# Mutating a minibinder against a Paenibacillus Hpt domain-containing protein

The starting design was a 74-residue minibinder that laid three helices and a loop against a mostly helical surface of its target, an Hpt domain-containing protein from Paenibacillus.

Target sequence: MAELKKSKYKRLDMQAAIRRLGDNEVLYDTILHLFVNNHRSVSEEIRLELVAGNRESAIMAAHSFKGAALNVGVSELAGQADSIIRHITVAQLSAVQQLLNELDDQMKEFIELIVEANSK

Starting design: SIAEQIYRILGDLLESGDVSEEELKAAYEELLEDIEELEEAIDEAEEDEYPDPDFLKEILELIKQVVREFIAAL

Binder helix 1 ran along the target from V26 to N38, and helix 2 met target L21, N24 and L27. The following loop reached target R20, G67 and L70, while helix 3 covered target L21, L27, T30 and A68.

All structures were modelled, and every effect came from comparing computed interfaces, with nothing measured. Each variant was built on and compared with the incumbent, the best design up to that point. Residues belong to the binder unless labelled as the target's.

## L31S + I59Q

L31 in helix 2 rested on target L27, and I59 in helix 3 grazed target I31 and L34. Predicted affinity fell sharply, and the variant could not be placed reliably. Two polar substitutions may have weakened the hydrophobic interface or the binder's core.

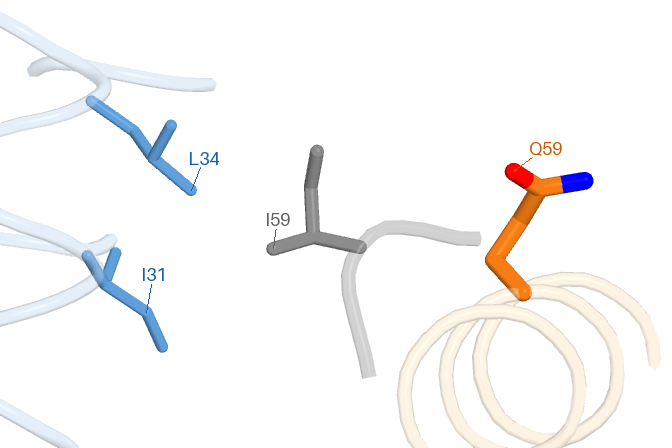
I59Q overlaid on the incumbent's pose, with the old side chain gray, the new one orange, and target I31 and L34 blue. Here and below, any dashes link polar atoms that lie close in one sampled model; only those that persist from model to model count as bonds in the text.

## Q5M + L56F

Q5 in helix 1 touched target L34 and hydrogen-bonded to target N37 and N38; L56 in helix 3 contacted target L21. The calculation strongly disfavored the pair. M5 kept the same neighbors without the hydrogen bonds, and F56 added target I31 and N71. The ring may have crowded the site, though neither mutation was tested alone.

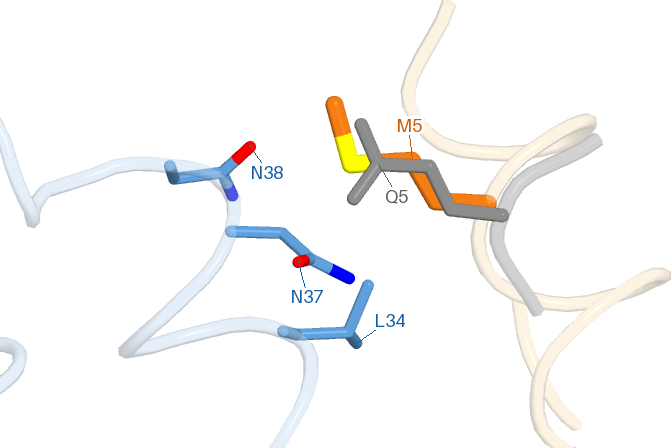
Q5M beside target L34, N37 and N38.

## D34L + L38Y

In helix 2, D34 hydrogen-bonded to target N24 and L38 lay against target L21. The variant was predicted to bind much more weakly. Its placement was uncertain, leaving the loss of a polar partner and the bulk of tyrosine as possible causes.

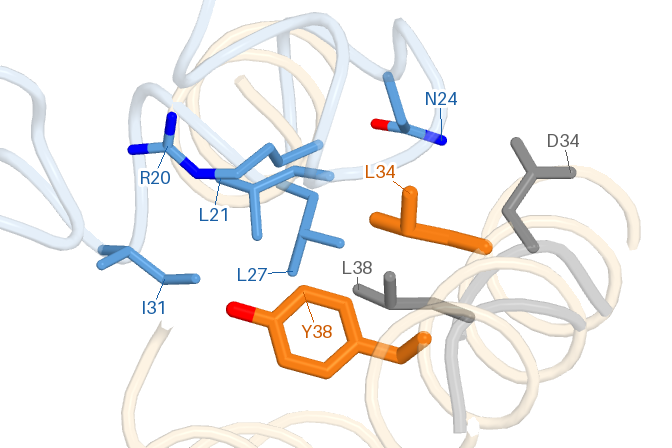
D34L and L38Y overlaid on the incumbent's pose, near target L21, N24 and L27.

## L60R

L60 in helix 3 sat against target L27. Predicted affinity decreased greatly with this single mutation, and no dependable binding mode emerged. A long, charged side chain probably could not be accommodated on this hydrophobic patch.

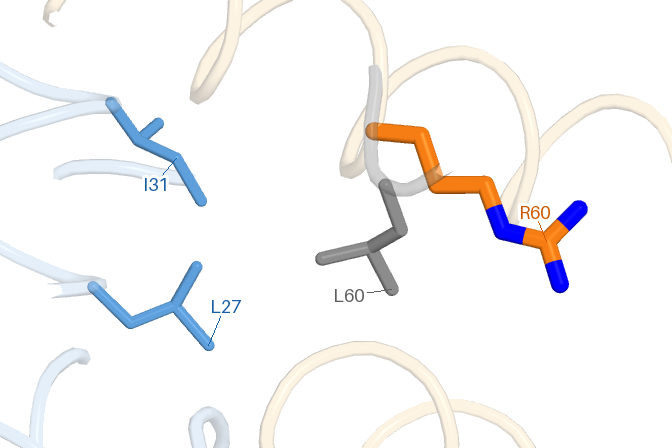
L60R superimposed on the incumbent's pose, with target L27 and I31.

## L13Q + L38K + L60K

These leucines, one from each helix, contacted target D29, L21 and L27, respectively. Predicted affinity dropped steeply, with no trustworthy model of the complex. Lysines facing two target leucines were a plausible cause, since burying charge is costly.

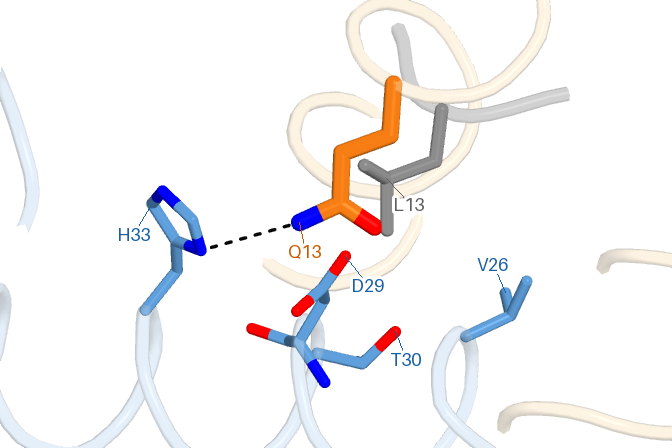
L13Q among target V26, D29, T30 and H33.

## P51I + I59F

P51 in the loop touched target R20 and L70, while I59 only skimmed target I31 and L34. The pair was heavily disfavored by the calculation. I51 retained only target L70, and F59 had no consistent partner. Removing proline may have loosened the loop, or phenylalanine may have disturbed helix packing.

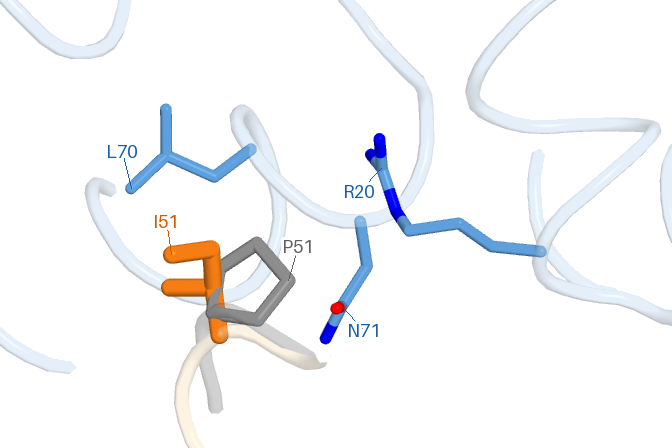
P51I with target R20, L70 and N71.

## I2V + L14M

At opposite ends of helix 1, I2 brushed target L34 and N38, and L14 met target V26. Predicted affinity was essentially unchanged, so the starting design stayed. Both replacements kept those contacts, as suited conservative hydrophobic swaps, although L31 lost its contact with target L27.

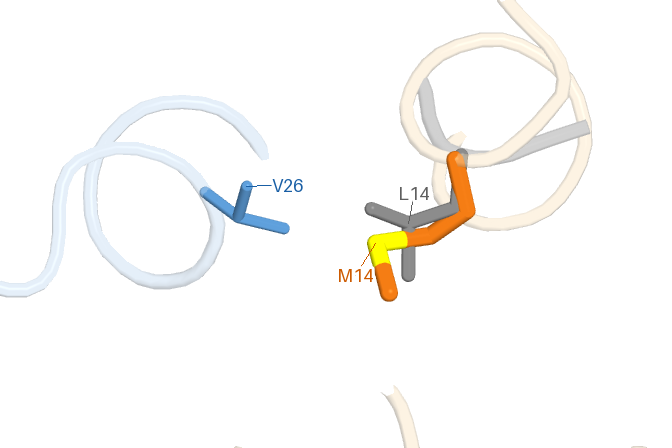
L14M next to target V26.

## L13F + L38E

L13 lay against target D29, and L38 against target L21. Much weaker binding was predicted, and the binder's position was unresolved. A carboxylate facing leucine seemed a poor match, but the larger ring at position 13 could also have contributed.

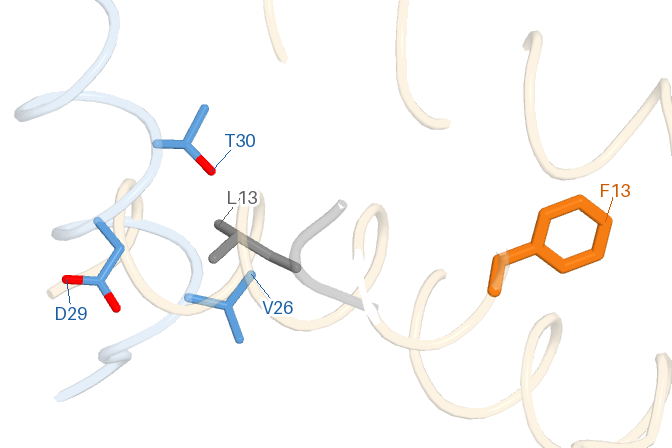
L13F overlaid on the incumbent's pose, beside target V26, D29 and T30.

## L38A + Y50F

L38 covered target L21, while Y50 in the loop leaned on target R20 and hydrogen-bonded to its backbone. Predicted affinity held about level, and neither mutation was kept. A38 scarcely reached target L21, and F50 stayed against target R20 without the hydrogen bond. Either both losses were cheap or the mutations offset each other.

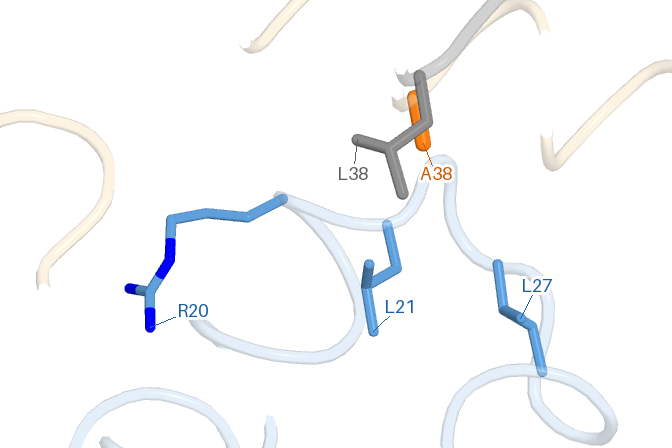
L38A near target R20, L21 and L27.

## L38V

The leucine facing target L21 was changed alone, to valine. The variant was predicted to bind more tightly and became the incumbent. V38 still contacted target L21, suggesting that a shorter hydrophobic side chain fitted this space more comfortably while still reaching its partner.

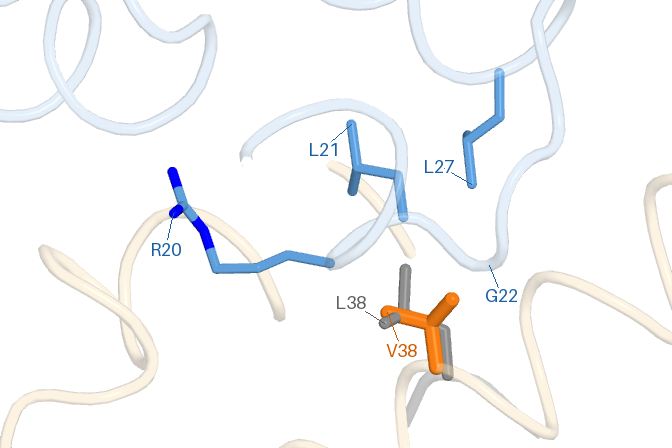
L38V with target R20, L21, G22 and L27.

## I2Q + F55G

I2 made glancing contact with target L34 and N38, and F55 in helix 3 rested on target A68. Predicted affinity rose, and both mutations were carried forward with V38. Q2 lightly touched target N38, as G55 did target N71.

Elsewhere, L13 gained target V26 and I59 settled against target I31. Q5 gained packing with target N37 but lost target L34 and its hydrogen bond to target N38. Removing the ring may have let the binder reseat, and glutamine may have suited the polar edge, but their contributions could not be separated.

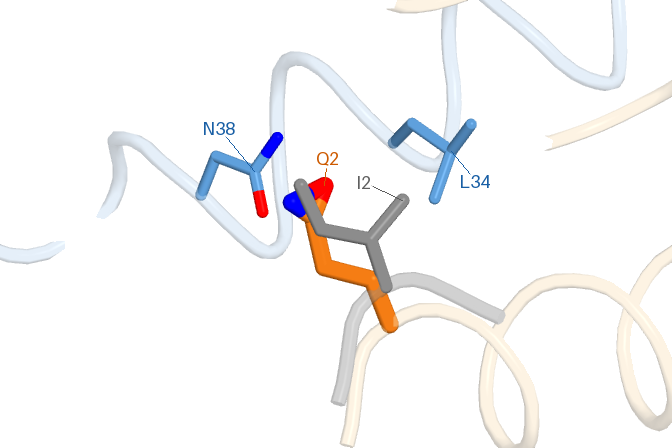
I2Q beside target L34 and N38.

## D34M + E49K + L60Y

D34 hydrogen-bonded to target N24, E49 in the loop grazed target R20, and L60 contacted target L27. Predicted affinity fell far below the incumbent's, and the modelled arrangement was unreliable. Removing a hydrogen-bond acceptor, placing lysine near arginine and enlarging position 60 were all possible liabilities.

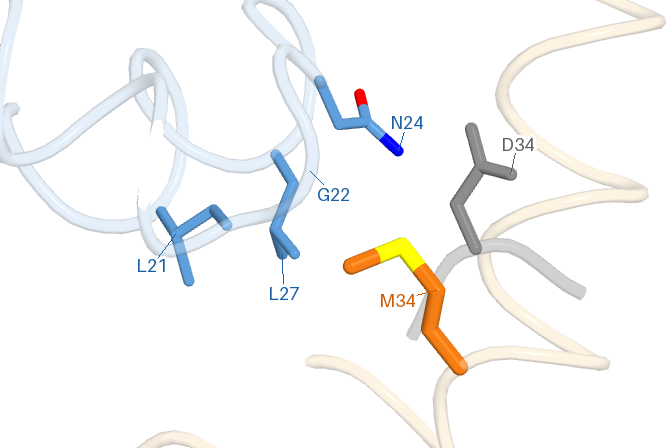
D34M among target L21, G22, N24 and L27.

## E37A

E37 in helix 2 had no persistent contact with the target. The calculation showed no clear preference, and the incumbent remained. A37 was likewise away from the interface, probably explaining the tolerance, although I59 lost its packing with target I31.

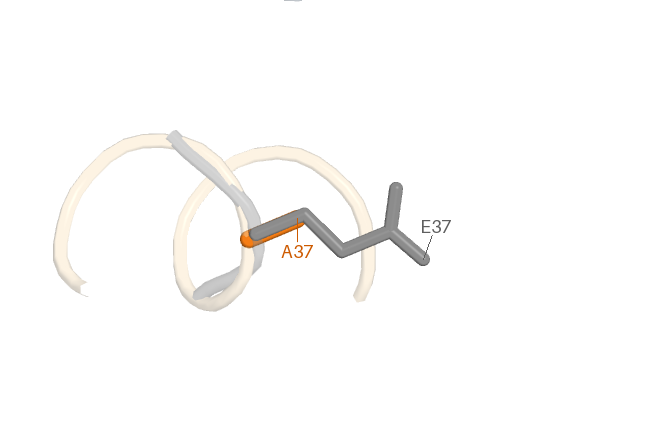
E37A, with no target residue near enough to show.

## L31H + D52L

L31 touched target L27, while D52 in the loop lay against target G67 and hydrogen-bonded through its backbone to target N71. A large decrease in predicted affinity followed, without a credible binding geometry. Histidine may have been too polar for its site, or leucine may have altered the loop's shape.

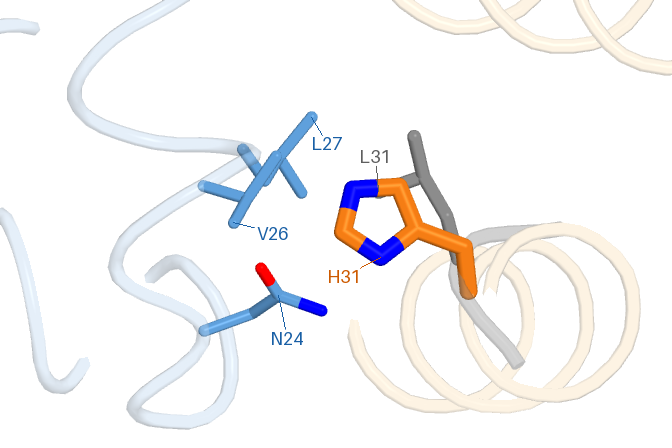
L31H superimposed on the incumbent's pose, near target N24, V26 and L27.

## Q5R

In the incumbent, Q5 lay against target N37 and hydrogen-bonded to it. The variant was predicted to bind about as tightly and was not adopted. R5 kept the contact without the hydrogen bond, suggesting that a long polar side chain was sufficient here.

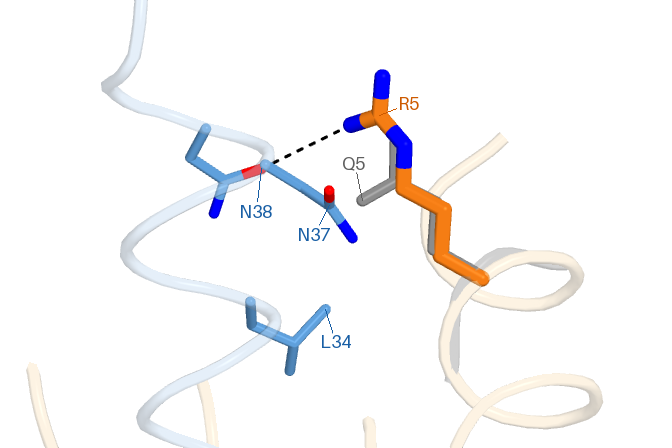
Q5R with target L34, N37 and N38.

## E33R + A41K + F70I

E33 and A41 in helix 2 and F70 in helix 3 all lacked regular target contacts. Predicted affinity increased, making this triple variant the incumbent. K41 just reached target G22, while R33 and I70 stayed off the interface. The contacts did not explain the gain; altered surface charge or internal packing might have contributed.

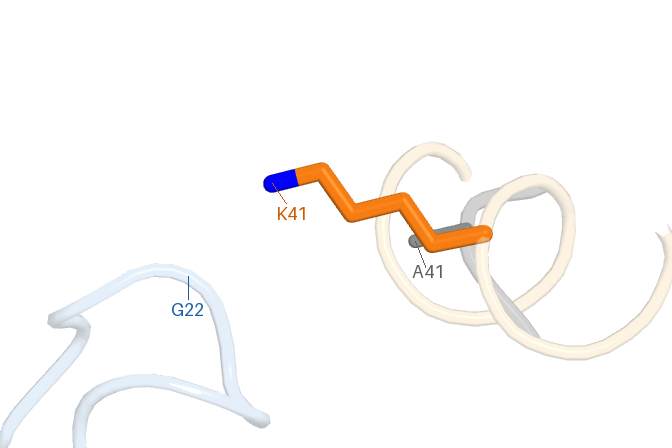
A41K near target G22.

## R8L + L60Y

R8 in helix 1 had no lasting target partner, whereas L60 sat on target L27. The calculation disfavored this variant by a wide margin. L8 stayed off the interface, while Y60 contacted target L27 and I31 and hydrogen-bonded to the backbone of target L21.

L56 gained target N71, but P51 lost target R20, and I63 lost target I31 and L34. Tyrosine probably acted as a wedge, making its own contacts at the expense of others.

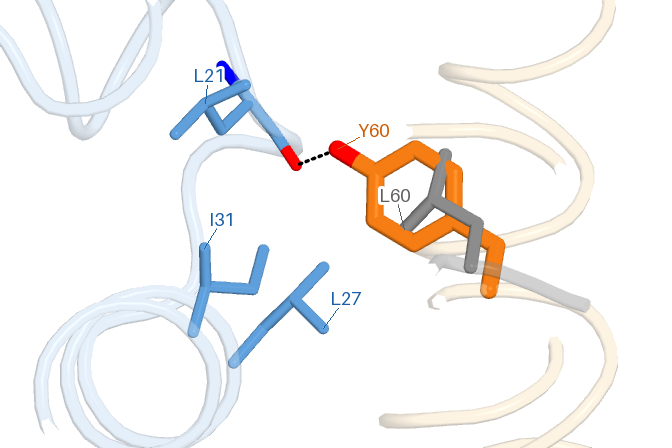
L60Y among target L21, L27 and I31.

## I9N + L10I + L14N

Along helix 1, I9 spanned target T30, H33 and L34, L10 touched target T30, and L14 met target V26. Weaker binding was predicted. N9 hydrogen-bonded to target D29 but kept only target T30 of its former partners. I10 also retained target T30, and N14 disengaged.

Q2 and Q5 gained target L34, and Q5 also gained target H33, but Q5 lost target N37 and L13 lost target D29. The new interactions apparently did not repay the lost hydrophobic coverage.

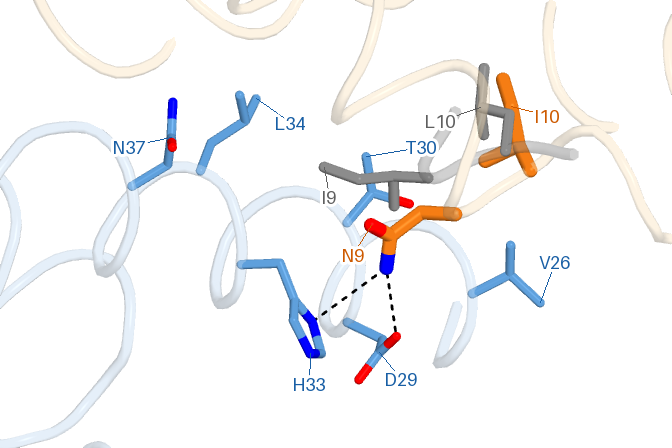
I9N and L10I facing target D29, T30, H33 and L34.

## I6M

I6 in helix 1 rested against target L34. Predicted affinity decreased, and isoleucine was retained. M6 still reached target L34, while binder D34 lost its packing with target N24. Flexible methionine may have seated the helix less precisely than branched isoleucine.

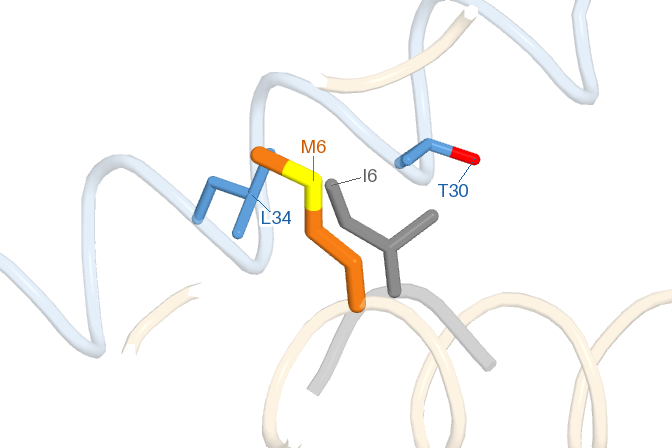
I6M beside target T30 and L34.

## Final design: I2Q + E33R + L38V + A41K + F55G + F70I

The last incumbent was the best design overall. It was predicted to bind far more tightly than the starting design, and its interface was modelled with confidence.

Final sequence: SQAEQIYRILGDLLESGDVSEEELKAAYEELLRDIEEVEEKIDEAEEDEYPDPDGLKEILELIKQVVREIIAAL

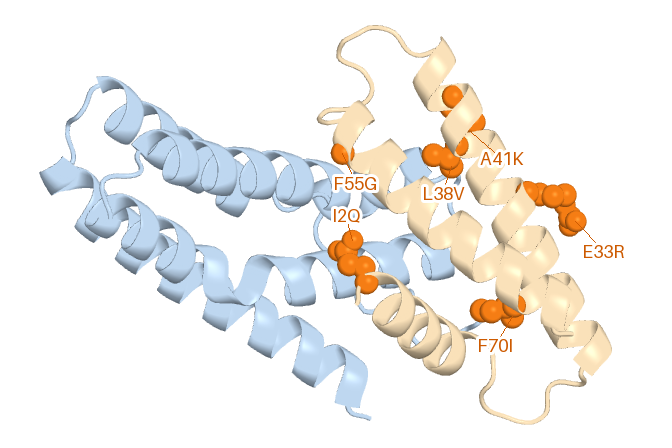
The final complex, with the target pale blue, the binder pale orange and side chains that differ from the start as orange spheres.

## What the predictions favored against this target

The predictions favored aliphatic side chains over the target patch formed by L21, V26, L27, T30, I31 and L34. In the final design, I6, I9, L10, L13 and L14 lined the target helix, L31, I35 and L60 gathered around target L27, V38 and L56 covered target L21, and I63 spanned target T30, I31 and L34. Single mutations gave the clearest preferences: valine over leucine at 38, isoleucine over methionine at 6, and leucine far over arginine at 60.

Around that patch, the favored design used polar side chains, with Q2, Q5 and D34 hydrogen-bonding to target N38, N37 and N24, respectively. Arginine was also tolerated at position 5. The loop presented an aromatic ring at 50 and proline at 51 to target R20, while D52 met target G67 and N71. A large side chain at 55 was dispensable, at least alongside Q2.

The calculations argued against placing charged or polar residues on the hydrophobic patch. Variants introducing aromatics at 13, 38, 56, 59 or 60 were also disfavored, though each carried other mutations. Since F56 and Y60 both added contacts in variants with much lower predicted affinity, the fit of the whole interface appeared to matter more than the reach of any one side chain.